The target is an FMN-binding domain-containing protein from Acinetobacter.

Target sequence: MKWTTSLGTALLITPIVSHATIYLTTEQVKQVIFPNQMLIKENIQLKPEQIKQLKQISGIDSALKTDQIFKTKEGDWLIIDQVIGKHEMITYAVGIHANGSIKQIEVMQYTETYGDQVRNASWRDQFVGKTASSALTLGKDIKNISGATLSSKHLTDGVHRAMALYAMELKSLK

Starting minibinder: QSESEEQRQLRRLLLRRFRAAQRALRSSRRSRQGREDDRSEMRYLRRALRRQMRAEREARRRAQ

Predicted starting complex, target first:
């Protein structure tokens, strides 16, 4: 009779902290996109039909965060939101000029091993100058990143949703 | 002030990222796409650093 004593499986060390990489805080992203400008938080409440429309436009099931939307006195906008990557959330920011064109997007937090190439300036620059009328669709006006397709798609969808929110609700606010 | 310290912390962060991209460029010469991504990152960070340093100078002058 033989029995195994393979009970020595101790999971003593988990690098849990290495999963949560924060590249830019909320205050840092405000300064990066709109240096030395006062950003005033706007209270945005969406009607159920608007929420449904945003889900239909973007394909994103999770609710858009409406508690991190800011405006400059010049009429620019900053939207901070989240989308799911492969397994973890991606936190991103969309800066919008008063004329409705994208000024800049930033990835504020990304925790997964793969797909972080969406942080590359070369990929993010594709959004600059696009509007709510742009396709904002991976494989159309936004090029994919080989090996980062899920993150590229989901972040592109998130930016599309942010621009749809701008067109639907924000651009008419004074 | 904490706002002034936060601005300096952002400058240091951007500088660290710039140096990291610079090191990656030296090690990514095997891949043309990797080198181009590193160069683009360095251009972005150089611009962001310039803007941040200008913002800090402007803030200092206003405090005087």
């Amino acid at each position: 009779m033989k029995w195994t004593t393979s009970l020595g499986t101790a999971l003593l060390i988990t690098p849990i902290v290495s999963h949560a990489t924060i590249y830019l805080t909320t205050e840092q992203v405000k300064q990066v996109i709109f240096p030395n400008q006062m950003l005033i938080k706007e209270n945005i409440q969406l009607k159920p039909e608007q929420i449904k429309q945003l889900k239909q436009i973007s394909g994103i099931d999770s609710a858009l965060k409406t508690d991190q939307i800011f405006k400059t006195k010049e009429g620019d906008w900053l939207i901070i939101d989240q989308v799911i990557g492969k397994h973890e959330m991606i936190t991103y920011a969309v800066g919008i000029h008063a004329n409705g064109s994208i000024k800049q997007i930033e990835v504020m937090q990304y925790t997964e091993t793969y797909g972080d190439q969406v942080r590359n300036a070369s990929w993010r620059d594709q959004f600059v100058g696009k509007t709510a009328s742009s396709a904002l669709t991976l494989g159309k006006d936004i090029k994919n990143i080989s090996g980062a397709t899920l993150s590229s798609k989901h972040l592109t969808d998130g930016v599309h949703r942010a621009m749809a929110l701008y067109a639907m609700e924000l651009k008419s606010l004074k | 002030q904490s706002e002034s310290e936060e601005q300096r912390q952002l400058r240091r962060l951007l500088l660290r990222r710039f140096r990291a991209a610079q090191r990656a460029l030296r090690s990514s010469r095997r891949s043309r796409q990797g080198r181009e991504d590193d160069r683009s990152e360095m251009r972005y960070l150089r611009r962001a650093l310039r803007r941040q340093m200008r913002a800090e100078r402007e803030a200092r002058r206003r405090a005087q």

The structures and binding outcomes here are in silico predictions, based on how a model scores the interface, and none is measured.

## Variant 1: Y44Q

We begin with Y44Q, in the binder's second helix, and get a far poorer predicted binder. The tyrosine hydrogen-bonds to E106, on a target strand, and rests against target A121. With glutamine, the model cannot place the binder reliably. Glutamine can hydrogen-bond too, so the ring's reach and flat surface may be what is missing. The starting design remains the current lead.

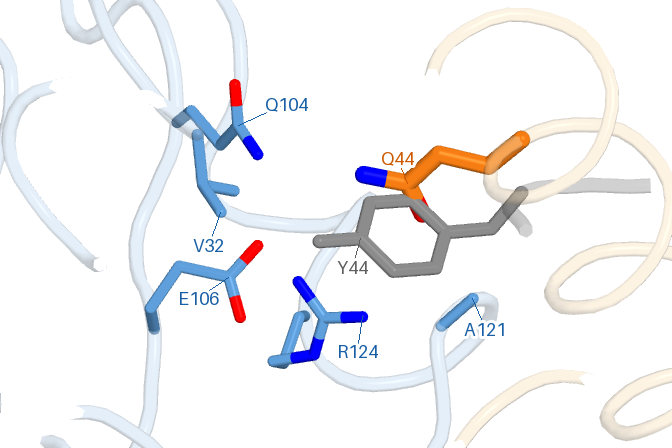
Y44Q near target E106 and A121, with the old side chain in gray, the new one in orange and target residues in blue. The close-ups each come from a single predicted structure, whose polar contacts are dashed; some don't hold up in repeat predictions, and the text doesn't count them.

## Variant 2: L10Q, D37Q, S40V, Y44D

Together, L10Q, D37Q, S40V and Y44D give an expected weaker binder. In the current lead, L10 lies against target Q28, Q31 and V32, D37 hydrogen-bonds to target N120 and S122, and S40 touches that same serine. The variant has no dependable binding arrangement. Swapping the binder's tyrosine for an acid near target E106 looks unfavorable, but we cannot divide the blame among four changes. We keep none.

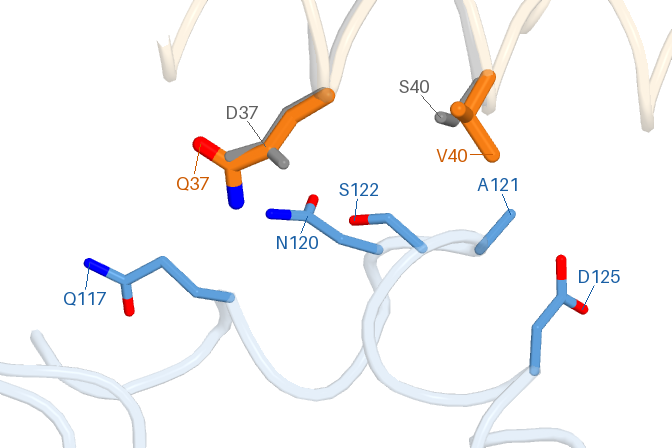
D37Q and S40V near target N120, A121 and S122, with the variant laid onto the earlier pose.

## Variant 3: A55L

With A55L, the design is much less likely to bind, by the model. This second-helix alanine hydrogen-bonds through its backbone to N36 in a target loop. Leucine has the same backbone, yet the modelled placement becomes uncertain. Perhaps the larger side chain prevents the close approach that bond needs. Alanine stays.

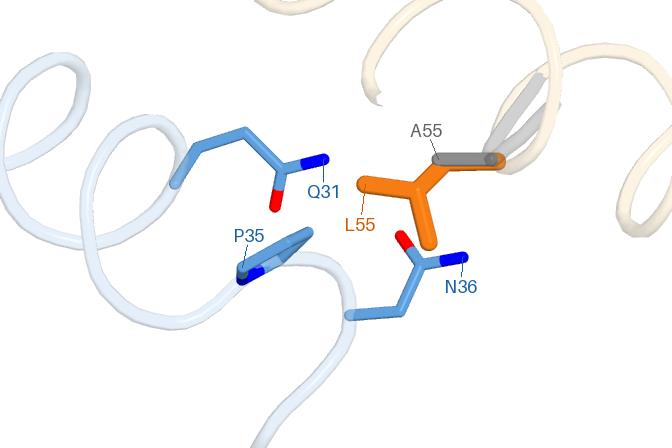
A55L near target P35 and N36, with the variant laid onto the earlier pose.

## Variant 4: L13A

Next is L13A, in the first helix, and it is inferior by the score. The leucine only grazes target Y23, L24 and Q28, but with alanine the model loses confidence in the complex. Such light contacts explain little, though some nonpolar bulk may be useful here. We retain leucine.

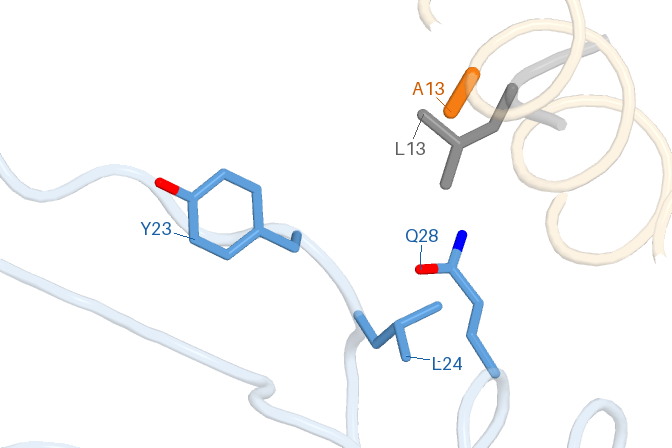
L13A beside target Y23, L24 and Q28.

## Variant 5: Q7R, L10F, S40I, Q52M

The combination of Q7R, L10F, S40I and Q52M is predicted to bind far more weakly. In the current lead, Q7 brushes target Q31 and N36, and Q52 hydrogen-bonds to target Q31. Methionine lacks that bonding amide, while phenylalanine and isoleucine add bulk where binder L10 and S40 already meet the target. No trustworthy pose emerges to separate these effects, and the set is dropped.

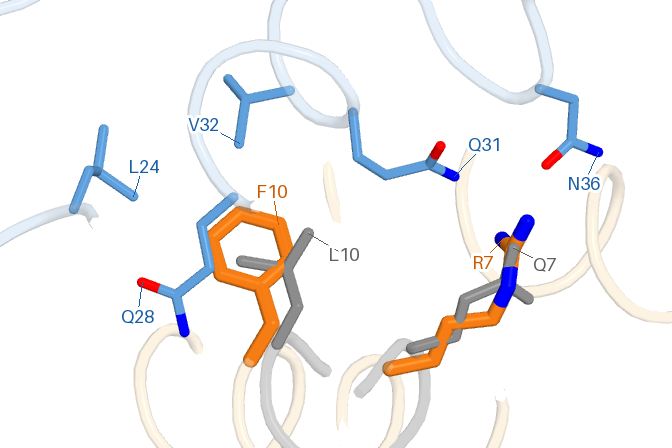
L10F and Q7R near target Q28, Q31, V32 and N36, with the variant laid onto the earlier pose.

## Variant 6: A55R, E58D

Pairing A55R with E58D makes a much poorer predicted binder. Both sit near target N36, which bonds to the backbone of A55 and is only lightly touched by E58. The variant's position on the target is unresolved. Crowding by arginine would fit what we saw with leucine, although the shortened acid could contribute. Neither change goes forward.

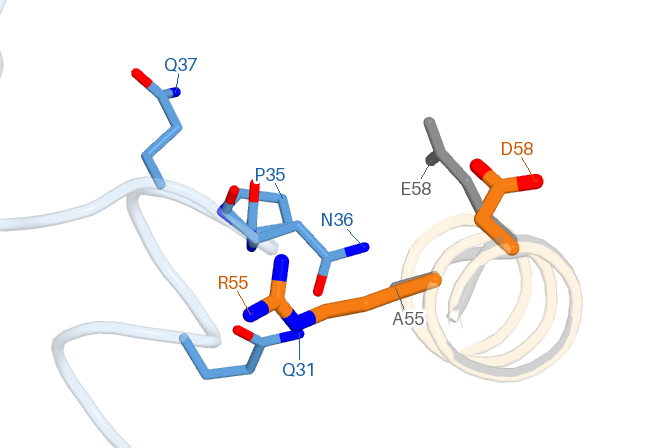
A55R and E58D near target P35 and N36, with the variant laid onto the earlier pose.

## Variant 7: E6W

E6W, early in the first helix, is far inferior by the score. The glutamate has no persistent contact with the target, yet tryptophan leaves the model unsure how the proteins meet. The contacts do not account for this, though a large ring might interfere with docking. The current lead is unchanged.

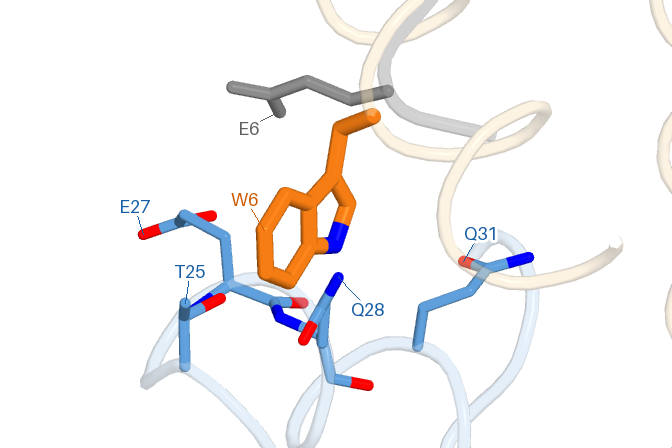
E6W near target T25, E27, Q28 and Q31, with the variant laid onto the earlier pose.

## Variant 8: S40Q

Making S40Q alone gives an expected much weaker binder. The small serine sits against S122 on a target helix, and with glutamine there is no reliable fit. Space here is probably tight, which would also be consistent with the earlier variants carrying valine and isoleucine. We stay with serine.

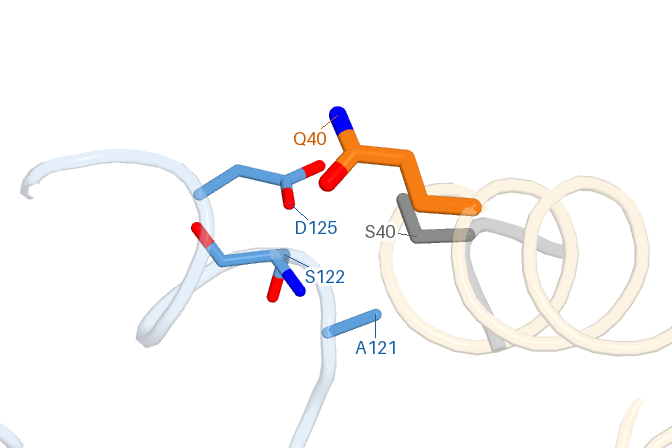
S40Q beside target A121, S122 and D125.

## Variant 9: L10H

Now L10H: by the model, it is far less likely to bind. Leucine lies across Q28, Q31 and V32 on a target helix, offering a nonpolar surface to the valine and the glutamines' carbon chains. With histidine, the binder finds no convincing placement. Taken with the glutamine and phenylalanine variants, this suggests that both leucine's shape and its greasy character matter. Leucine remains.

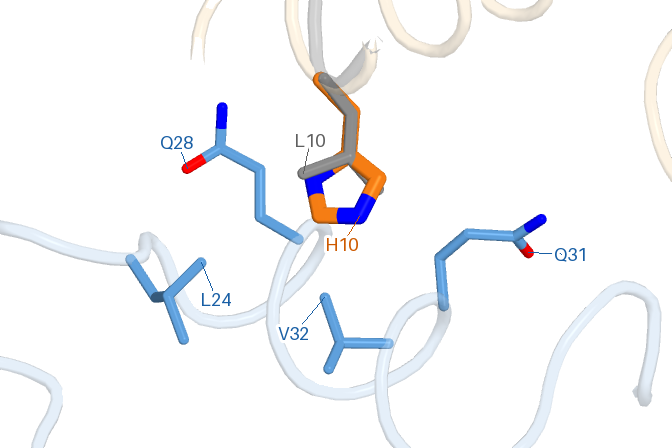
L10H near target Q28, Q31 and V32, with the variant laid onto the earlier pose.

## Variant 10: Q7E

The Q7E variant is predicted to bind more weakly. The original glutamine makes only glancing contact with target Q31 and N36, and glutamate leaves the pose in doubt. The shape hardly changes, so the added charge or lost hydrogen-bond donor may be responsible, but the contacts cannot settle it. We discard the change.

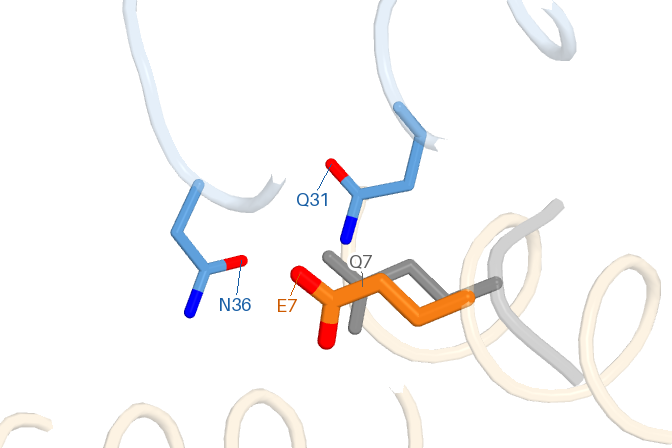
Q7E beside target Q31 and N36.

## Variant 11: R51Q

R51Q, in the second helix, yields a better predicted binder. Arginine merely skims target V32 and Q104. Glutamine hydrogen-bonds to the backbone of target V32 and nestles against target P35. A shorter, neutral side chain seems better matched to this spot, where the target helix gives way to a loop. This becomes the current lead.

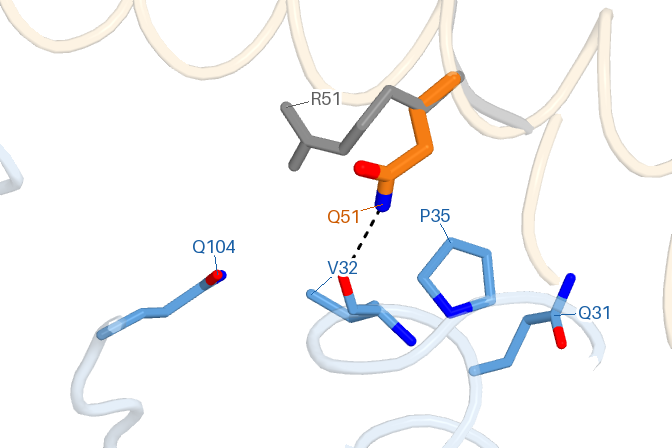
R51Q among target Q31, V32, P35 and Q104.

## Variant 12: E6S, Q7Y, E41D, A48L

With E6S, Q7Y, E41D and A48L together, the design is expected to be a stronger binder. Binder position 6 still makes no lasting contact. In the current lead, Q7 hydrogen-bonds to target Q31, whereas the new tyrosine bonds to target N36. D41 preserves the glutamate's bond to the backbone of target A121. L48 reaches target V32, making a nonpolar contact that alanine lacked.

The binder also shifts. Its Y44 gains a hydrogen bond to target Q104, and its Q52 now both presses against target Q31 and bonds to that residue's backbone. No single change can take the credit, and all four enter the current lead.

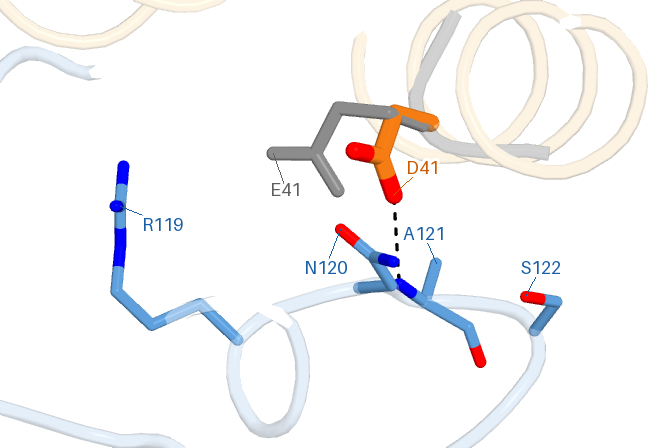
E41D near target N120, A121 and S122, with the old binder laid onto the new pose.

## Variant 13: S40A

We return to position 40 with S40A, which is superior by the score. Both serine and alanine rest against target S122, so no new contact explains the gain. Alanine favors a helix and avoids putting a hydroxyl in a tight space, and either could help. It also fits the idea that this position needs something small. We carry A40 forward.

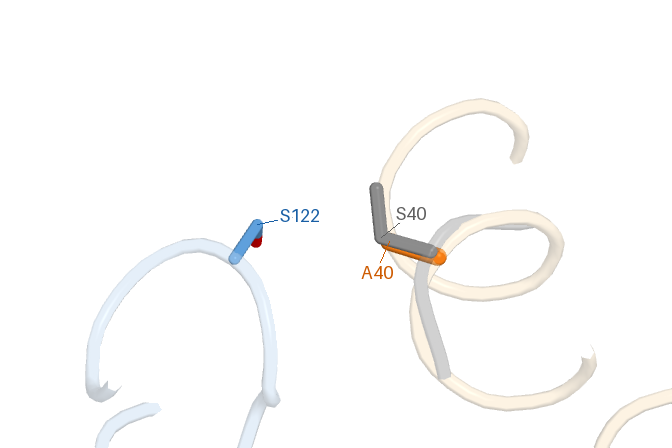
S40A beside target S122.

## Variant 14: Y44R

Y44R is predicted to bind much more weakly. In the current lead, the tyrosine hydrogen-bonds to target Q104 and E106 and lies against target A121 and R124. Arginine might in principle pair with the glutamate, but it would also bring positive charge near the target's arginine, and no credible pose results. As with glutamine and aspartate, the likely loss is a rigid ring with a polar tip. Tyrosine stays.

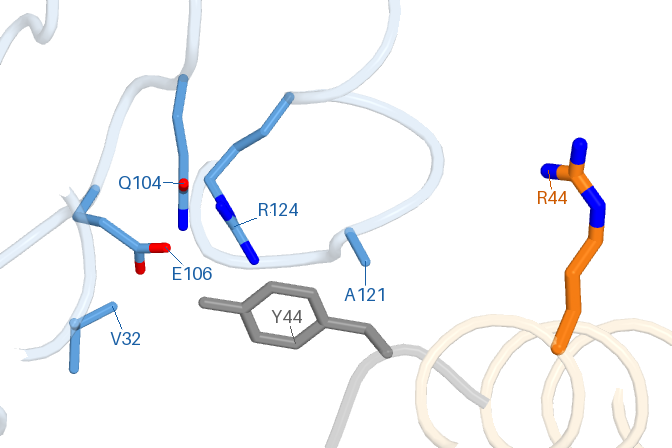
Y44R near target Q104, E106, A121 and R124, with the variant laid onto the earlier pose.

## Variant 15: Q9E

For Q9E, predicted binding is about the same. This first-helix glutamine has no sustained target contact, and glutamate only brushes target Q28. The position appears peripheral enough to tolerate the charge. We keep the current lead, with Q9.

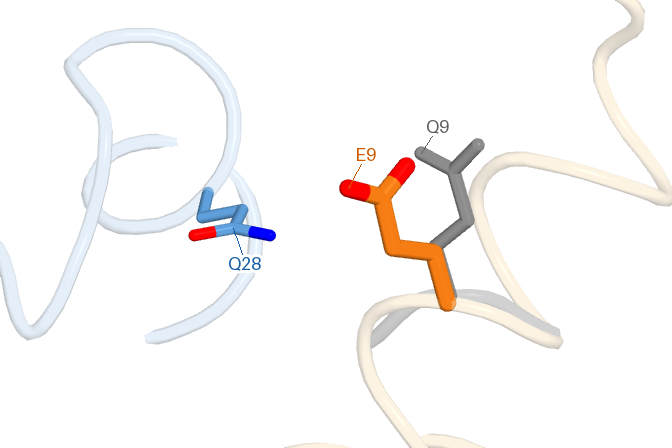
Q9E beside target Q28.

## Variant 16: L13V, R17Q

L13V and R17Q together make the design more likely to bind, by the model. Valine keeps leucine's faint contacts with target Y23, L24 and Q28, retaining more bulk than alanine did. Binder R17 sits near target R119, positive beside positive. Glutamine removes that pairing and hydrogen-bonds to the backbone of target Y23. This is a plausible source of the gain, though neither change is tested alone. Both join the current lead.

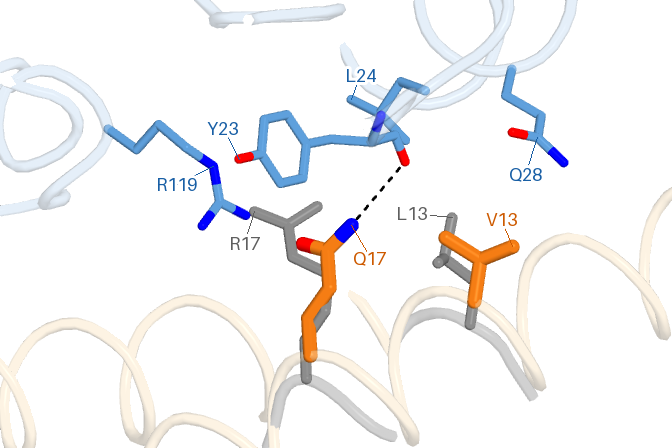
R17Q and L13V near target Y23, L24, Q28 and R119.

## Variant 17: V13L, S28G, A40S, Q52N

Combining V13L, S28G, A40S and Q52N produces a poorer predicted binder. Binder positions 13 and 40 keep their light contacts, and position 28, in a binder loop, has no regular contact either way. Asparagine is one carbon shorter than Q52 and loses both its packing and its hydrogen bonds with target Q31.

Elsewhere, binder Q17 loses its bond to target Y23. Binder Y7 gains contact with target Q31 and a bond to the backbone of target N36, and binder R62 also bonds to N36. These gains evidently fall short. Q52N is a reasonable suspect, but A40S also undoes an earlier improvement. None of the four is kept.

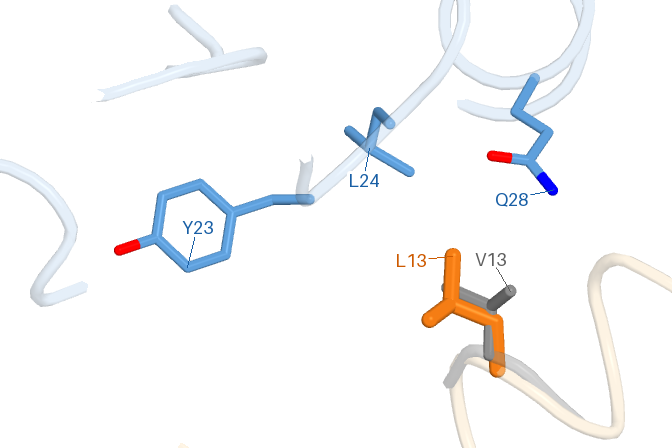
V13L beside target Y23, L24 and Q28.

## Variant 18: E56I

With E56I, in the second helix, we get an expected far weaker binder. Neither glutamate nor isoleucine has a stable target contact, yet the binder adopts a different pose. The contacts offer no explanation, and an indirect effect on the binder's helices is only a possibility. Glutamate stays.

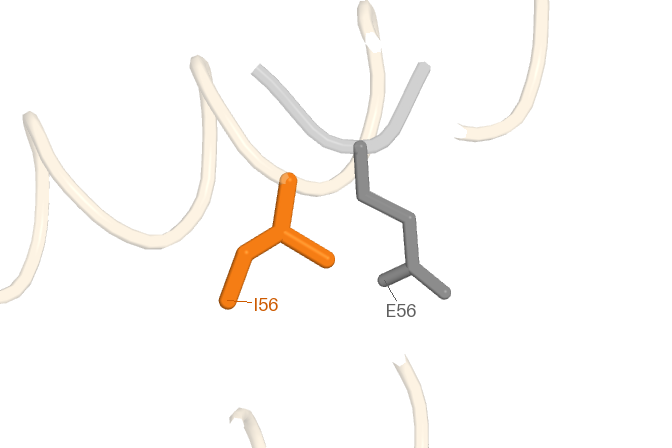
E56I, with the old binder laid onto the new pose and no target residue close enough to draw.

## What the target wants

The best design overall is variant 16, carrying E6S, Q7Y, L13V, R17Q, S40A, E41D, A48L and R51Q. It is a far better predicted binder than the start, and the model is confident in its interface.

Final sequence: QSESESYRQLRRVLLRQFRAAQRALRSSRRSRQGREDDRADMRYLRRLLRQQMRAEREARRRAQ

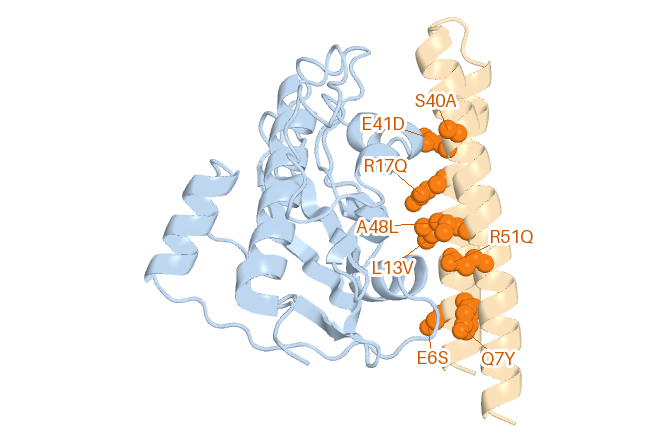
The final complex, with the target in pale blue, the binder in pale orange and side chains that differ from the start as orange spheres.

The predictions favor leucines at binder positions 10 and 48, covering target V32 and, for L10, the neighboring Q28 and Q31. They favor tyrosine at 44, whose ring meets target A121 while its hydroxyl reaches Q104 and E106.

Around these, the preferred design uses neutral polar side chains: Q17 at the backbone of target Y23, Q51 against target P35, Q52 gripping target Q31, and Y7 bonding to target N36. Binder D37 and D41 provide short hydrogen-bond acceptors for target S122 and the backbone of A121. Alanine suits the apparently tight positions 40 and 55, and moderate nonpolar bulk suits 13. Support for Y7, V13, Q17, D41 and L48 comes only from grouped changes.

The predictions argue against enlarging binder positions 40 or 55, replacing L10 or Y44, and, less directly, shortening Q52 or placing positive charge near target R119. They also disfavor large hydrophobic side chains at binder positions 6 and 56, even though neither position holds a steady contact with the target.